The target is a DUF192 domain-containing protein from Pseudomonadota.

Target sequence (possibly one domain of the protein): MTRAGRFGALALAVLWGTASAAASDARLPLRIGPHAFQVELAATPQQRQRGLMGRTHLAADGGMLFVFEQPGRHCFWMHDTPLPLSIAFIDSAGRIASLADMQPRTETPHCPSADVRYALEVRQGEFQRRGITARMQVGGLPQ

Starting nanobody, numbered sequentially rather than by an antibody scheme: QVQLQESGGGLVQPGGSLRLSCAASGTTDTFEFVGWYRQAPGKERELVASIQTNSPPYYAESVEGRFTISRDNVKNTLYLQMNSLKPEDTAMYYCRDLISDSWGQGTQVTVSS

In silico complex, binder last:
Amino acid sequence: MTRAGRFGALALAVLWGTASAAASDARLPLRIGPHAFQVELAATPQQRQRGLMGRTHLAADGGMLFVFEQPGRHCFWMHDTPLPLSIAFIDSAGRIASLADMQPRTETPHCPSADVRYALEVRQGEFQRRGITARMQVGGLPQ
Amino acid sequence: QVQLQESGGGLVQPGGSLRLSCAASGTTDTFEFVGWYRQAPGKERELVASIQTNSPPYYAESVEGRFTISRDNVKNTLYLQMNSLKPEDTAMYYCRDLISDSWGQGTQVTVSS
């Protein structure tokens, strides 16, 4: 018997994957100086292309980390992205190369100042509010 | 400065096909992030498809599966293959280099209903 448990399964829900709200369960902790973020991961080409498109809410310590297979000048835009975002472009050594604020629903490209392997998008203003600037190290990045 | 010239527009029946071309000249060695836009009468200009180096092509939902964007880096030319055309595809089509924010003059596509 056991837990019979299930058993769950039974009652609550069924639609586990229904989660409209739980966009991703895979949150990655990142740290920049004393500041912690819990971010979603975009590591496949499809995940990176989708990004935060359509998203209207993001926690103050939330965001999305984009991981590229190779370093490069990876440009970003805000096509179909209603939420105002800031981006930090991060090189292969984990240092922030440059940052930008990005206006919602614009297709102006925002390109890093150097080759980068990662980009971190957060709610616009969260880097400024925390004093996060270029040359700072980002901890917790996947290899 | 990048200069862009579209061609290949015209009048076509529903279900037909057209291939648009965009020739780039000037300083074009950064043809890195480029796309096709369209503007139908009375509407705002909208993104149709785009290509960025090291990323899969992006397509607007209304054209996915029917249109194919491609790029020839030797000729510095961007293409849009448009199949299964519908009256709703009638618009002026523009090529854009998103990095330099350069636009072509446009080529008209008309799908007669």

Every structure and binding outcome here comes from a prediction, and none has been measured.

## Trial 1: Q52P

Q: The binder's Gln52, in CDR2, touches the target's Cys75 and hydrogen-bonds to its backbone. Does Q52P impair binding?

A: No, predicted binding stays about the same, and the starting design remains the incumbent. Proline makes no lasting contact, but the binder's Glu32 gains a salt bridge with the target's Arg73, and its Asn54 meets the target's His74. These gains may offset the lost bond.

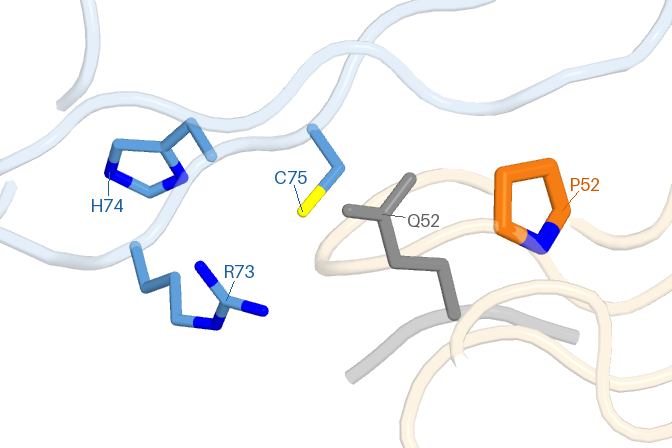
Q52P near the target's Arg73, His74 and Cys75, with the old side chain gray, the new one orange and target residues blue. Only one of the repeated predictions is pictured each time, with dashes for its possible hydrogen bonds; the text follows the consensus of the predictions, so the two can differ.

## Trial 2: I99R

Q: The binder's Ile99, in CDR3, rests against the target's Pro109. Hypothetically, would I99R make binding worse or better?

A: Much worse, by prediction, so the incumbent stays. The variant cannot be placed reliably on the target. A long, charged side chain probably suits this nonpolar spot poorly.

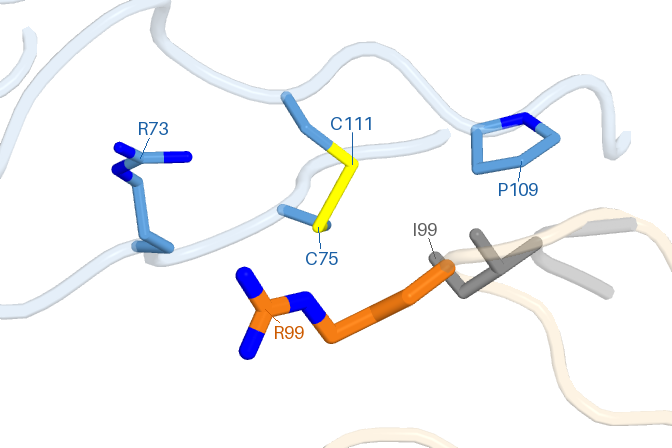
I99R beside the target's Arg73, Cys75, Pro109 and Cys111.

## Trial 3: L98V

Q: The binder's Leu98, in CDR3, lies against the target's Trp77 and Pro109. Could L98V give a tighter hold?

A: Yes, the predicted hold is much tighter, and this variant becomes the incumbent. Valine keeps both contacts. The binder's Arg96 gains a hydrogen bond to the backbone of the target's Glu107, while its Phe33 leaves Pro109. The shorter side chain may let CDR3 settle where that bond can form.

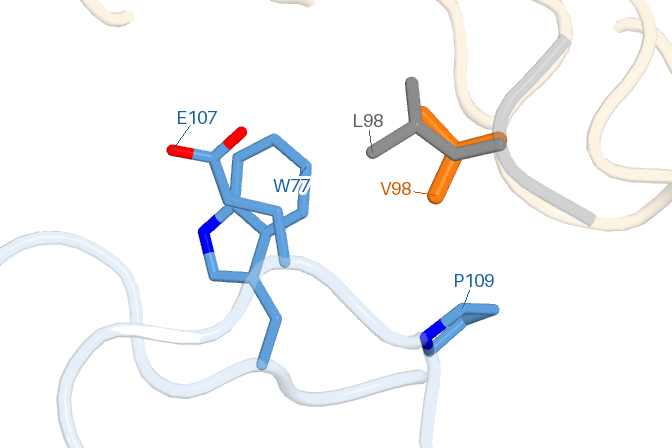
L98V with the target's Trp77, Glu107 and Pro109.

## Trial 4: I99F

Q: In the incumbent, the binder's Ile99 now touches the target's Cys75. Does I99F strengthen or weaken the complex?

A: It greatly weakens the modelled complex and is dropped. Phenylalanine reaches the target's Cys75, Pro109 and Cys111, while the binder's Phe33 loses touch with Cys75. Broader contact need not mean a better fit: like arginine, the ring may be too large here.

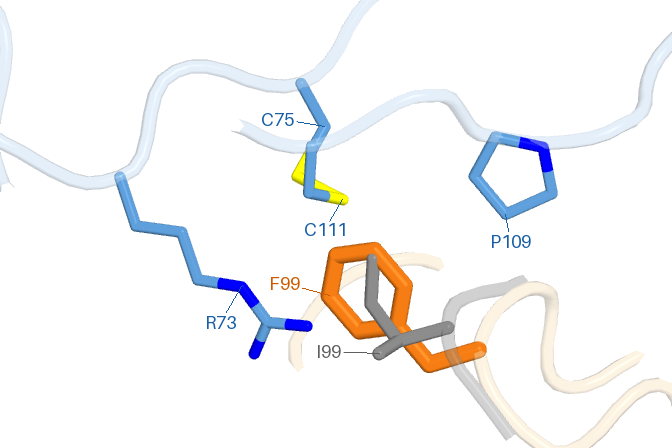
I99F among the target's Arg73, Cys75, Pro109 and Cys111.

## Trial 5: Q52M

Q: The binder's Gln52 still hydrogen-bonds to the backbone of the target's Cys75. Does Q52M impair binding?

A: Yes, predicted binding is impaired, and glutamine stays. Methionine is similar in length but lacks the amide, and it only grazes Cys75. Proline also gave up this bond, but methionine brings no new contacts elsewhere, which may explain the difference.

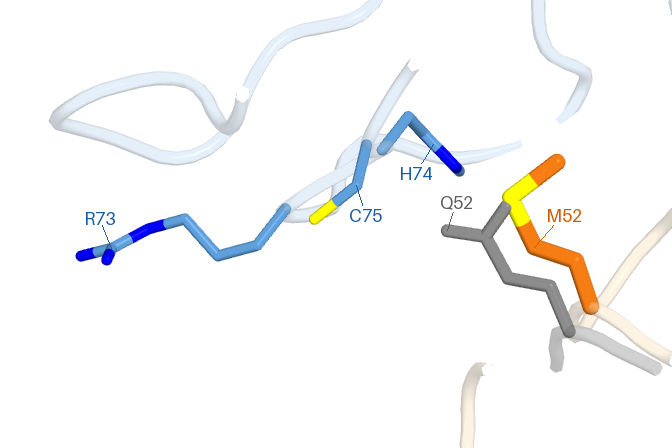
Q52M near the target's Arg73, His74 and Cys75.

## Trial 6: N54D

Q: The binder's Asn54, in CDR2, only brushes the target's Arg48 and His74. Would N54D make binding worse or better?

A: Better, by prediction, and the change joins L98V in the incumbent. The backbone of Asp54 hydrogen-bonds to Arg48, while the binder's Phe33 loses its contact with the target's Cys75. A negative charge near arginine may help position the loop, although no salt bridge appears.

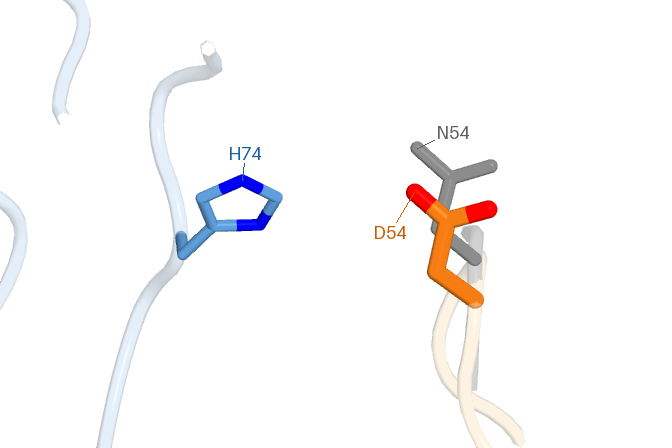
N54D beside the target's His74.

## Trial 7: R96Y

Q: The binder's Arg96, in CDR3, hydrogen-bonds to the backbone of the target's Glu107. Could R96Y give a tighter hold?

A: No, the expected hold is far looser, so the incumbent stands. No trustworthy binding position emerges. A rigid, uncharged tyrosine probably cannot replace arginine's flexible reach to a backbone oxygen.

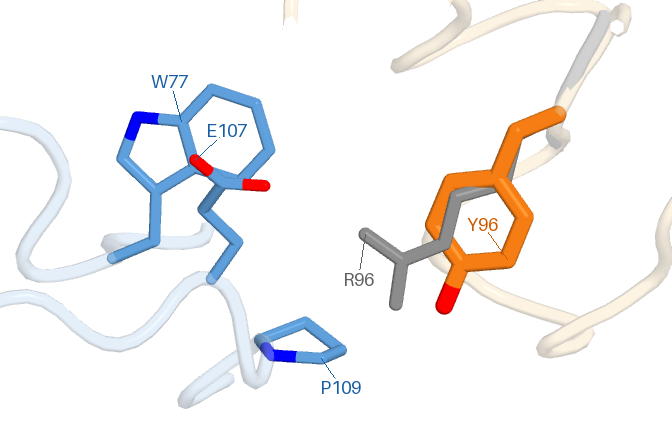
R96Y laid onto the earlier design's pose, with the target's Trp77, Glu107 and Pro109.

## Trial 8: F33L

Q: The binder's Phe33, in CDR1, sits against the target's Trp77. Does F33L strengthen or weaken the complex?

A: It sharply weakens the predicted complex and is not kept. Leucine still touches Trp77, so the contacts alone do not explain the loss. A flat aromatic ring may fit against tryptophan better than a branched aliphatic group does.

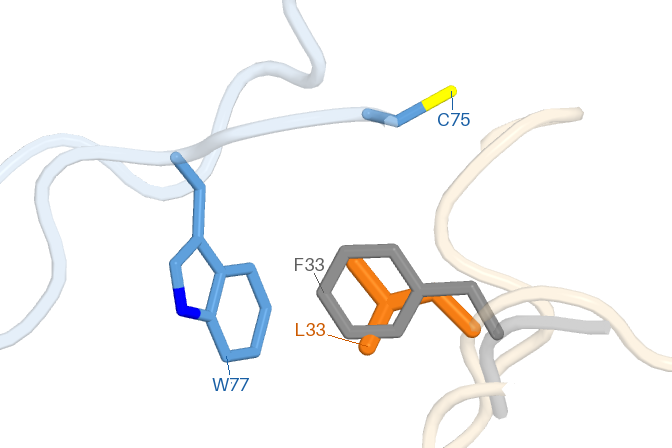
F33L with the target's Cys75 and Trp77.

## Trial 9: P56F

Q: The binder's Pro56, in CDR2, lies along the target's helical Pro45, Gln46 and Gln49, and its backbone hydrogen-bonds to Gln49. Does P56F impair binding?

A: No, computed binding is essentially intact, and the incumbent is unchanged. Phenylalanine touches the same residues, but the backbone bonds to Gln49 from binder positions 56 and 57 disappear. The site seems to tolerate bulk without rewarding it.

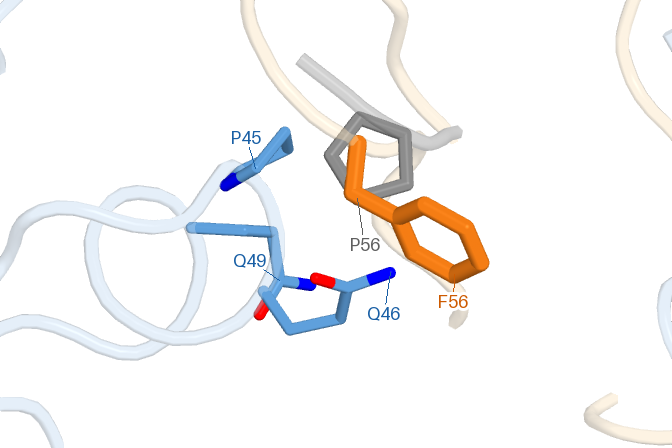
P56F against the target's Pro45, Gln46 and Gln49.

## Trial 10: R96N

Q: Would R96N, replacing the binder arginine that bonds to the backbone of the target's Glu107, make binding worse or better?

A: Far worse in the prediction, and arginine stays. Where this variant would sit is uncertain. Asparagine can donate hydrogen bonds, but it is uncharged and probably too short to bridge the gap.

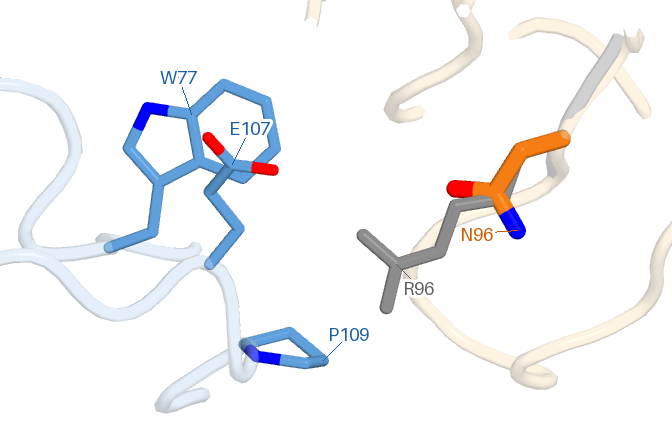
R96N laid onto the earlier design's pose, with the target's Trp77, Glu107 and Pro109.

## Trial 11: I99F with Asp54 present

Q: The binder's Ile99 still touches the target's Cys75. Could I99F give a tighter hold now that the incumbent carries N54D?

A: No, the modelled hold is again much looser, and the change is discarded. The ring meets the target's Cys75, Pro109 and Cys111, and the binder shifts. Its Gln52 loses the bond to Cys75, and its Tyr58 parts from the target's Gln49. This suggests that making room for the ring disturbs CDR2.

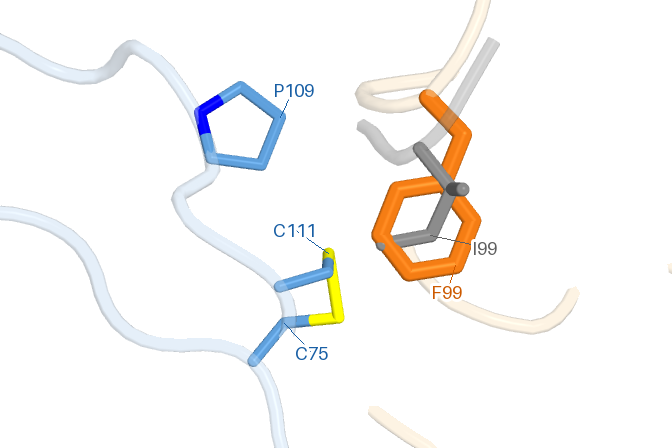
I99F with the target's Cys75, Pro109 and Cys111.

## Trial 12: F33D

Q: The binder's Phe33 presses against the target's Trp77. Does F33D strengthen or weaken the complex?

A: It severely weakens the predicted complex, so phenylalanine stays. The variant finds no dependable placement. Aspartate, like leucine, lacks the ring, and it also puts a charge against a largely nonpolar surface, which is probably costly.

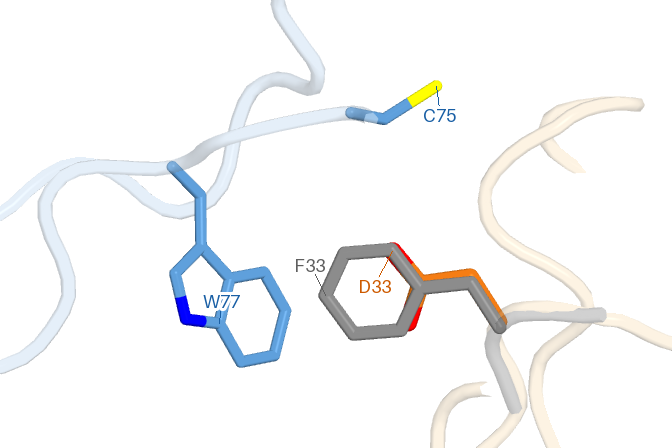
F33D laid onto the earlier design's pose, with the target's Cys75 and Trp77.

## Trial 13: D54T

Q: The backbone of the binder's Asp54 hydrogen-bonds to the target's Arg48. Does D54T impair binding?

A: Yes, predicted binding is heavily impaired, and aspartate is retained. Threonine loses that bond and instead touches and hydrogen-bonds to the target's His74. The binder's Phe33 and Gln52 gain packing against the target's Cys75, and its Ile99 against Pro109. These additions do not explain the decline. Both neutral residues tried here fare worse than aspartate, so its charge or the link to Arg48 may matter more.

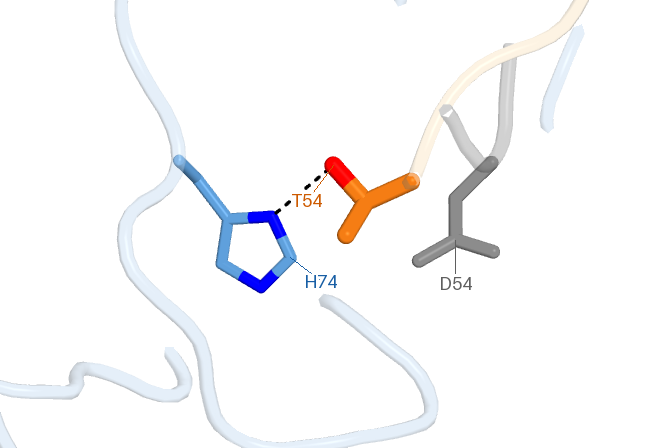
D54T beside the target's His74.

## Trial 14: R96K

Q: The binder's Arg96 hydrogen-bonds to the backbone of the target's Glu107. Hypothetically, would R96K make binding worse or better?

A: Much worse, as computed, and the incumbent remains. Lysine makes no persistent contact, and the binder moves on the target. Positive charge alone appears insufficient. Together with tyrosine and asparagine, this points to a need for arginine's length and broad, hydrogen-donating guanidinium group.

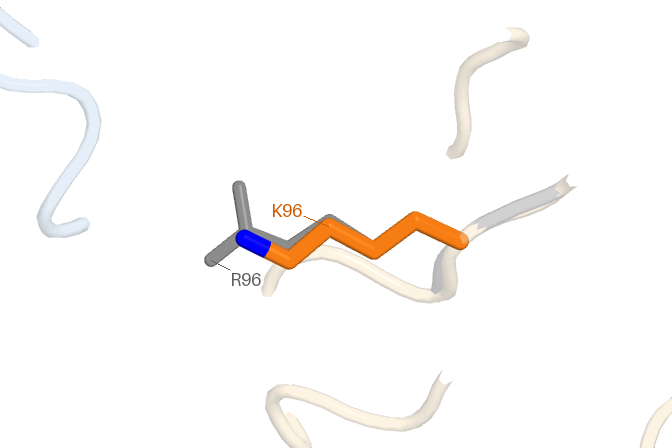
R96K, with the old binder laid onto the new pose and no target residue close enough to draw.

## Trial 15: P56A

Q: The binder's Pro56 contacts the target's Pro45, Gln46 and Gln49, with a backbone bond to Gln49. Could P56A give a tighter hold?

A: Yes, the predicted hold is tighter, and the change is carried forward. Alanine touches the same residues and forms a backbone-to-backbone hydrogen bond with Pro45. The binder's Ser55 now meets Gln49, though the backbone bonds to Gln49 from positions 56 and 57 are lost. Replacing proline frees a backbone NH. Phenylalanine does that too without gaining the bond, so alanine's small size may allow the necessary approach.

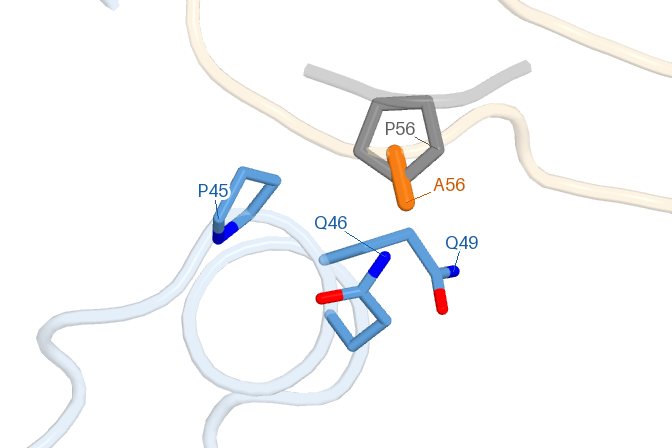
P56A against the target's Pro45, Gln46 and Gln49.

## The resulting design

The best design carries L98V, N54D and P56A. It is predicted to bind far better than the starting nanobody, with a confidently modelled interface.

Final sequence: QVQLQESGGGLVQPGGSLRLSCAASGTTDTFEFVGWYRQAPGKERELVASIQTDSAPYYAESVEGRFTISRDNVKNTLYLQMNSLKPEDTAMYYCRDVISDSWGQGTQVTVSS

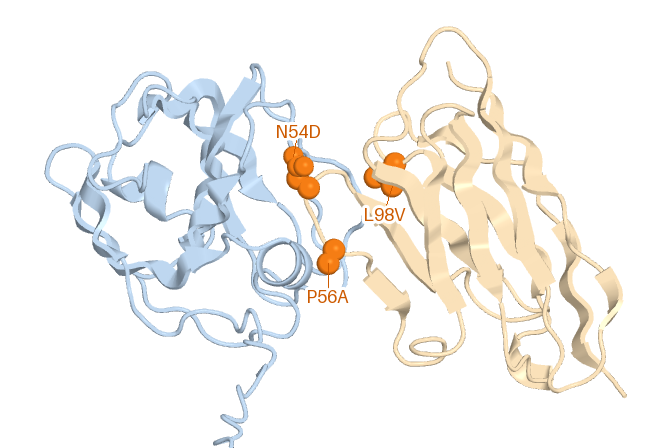
The whole final complex, with the target pale blue, the binder pale orange and side chains that differ from the start as orange spheres.

## What this target wants

Around the target's Trp77, Pro109 and Cys75, the predictions favor closely fitted nonpolar binder residues: an aromatic ring at 33, compact valine at 98 and isoleucine at 99. The target's backbone offers polar anchors, with Glu107 served by the binder's Arg96 and Cys75 by its Gln52, although the latter appears more replaceable. Along the target's helical stretch, the predictions favor aspartate at binder position 54, near Arg48, and small alanine at 56, against Pro45.

The binder's Tyr37 hydrogen-bonds to the target's Glu107, its Leu47 and Ser50 touch Trp77, and its Tyr58 hydrogen-bonds to His79 and Asp80. These positions were never varied, so their preferences remain unknown.

The predictions argue against replacing Arg96, even with lysine, removing the ring at 33, enlarging or charging 99, and placing methionine at 52 or threonine at 54. Additional contacts alone are a poor guide to predicted binding on this surface.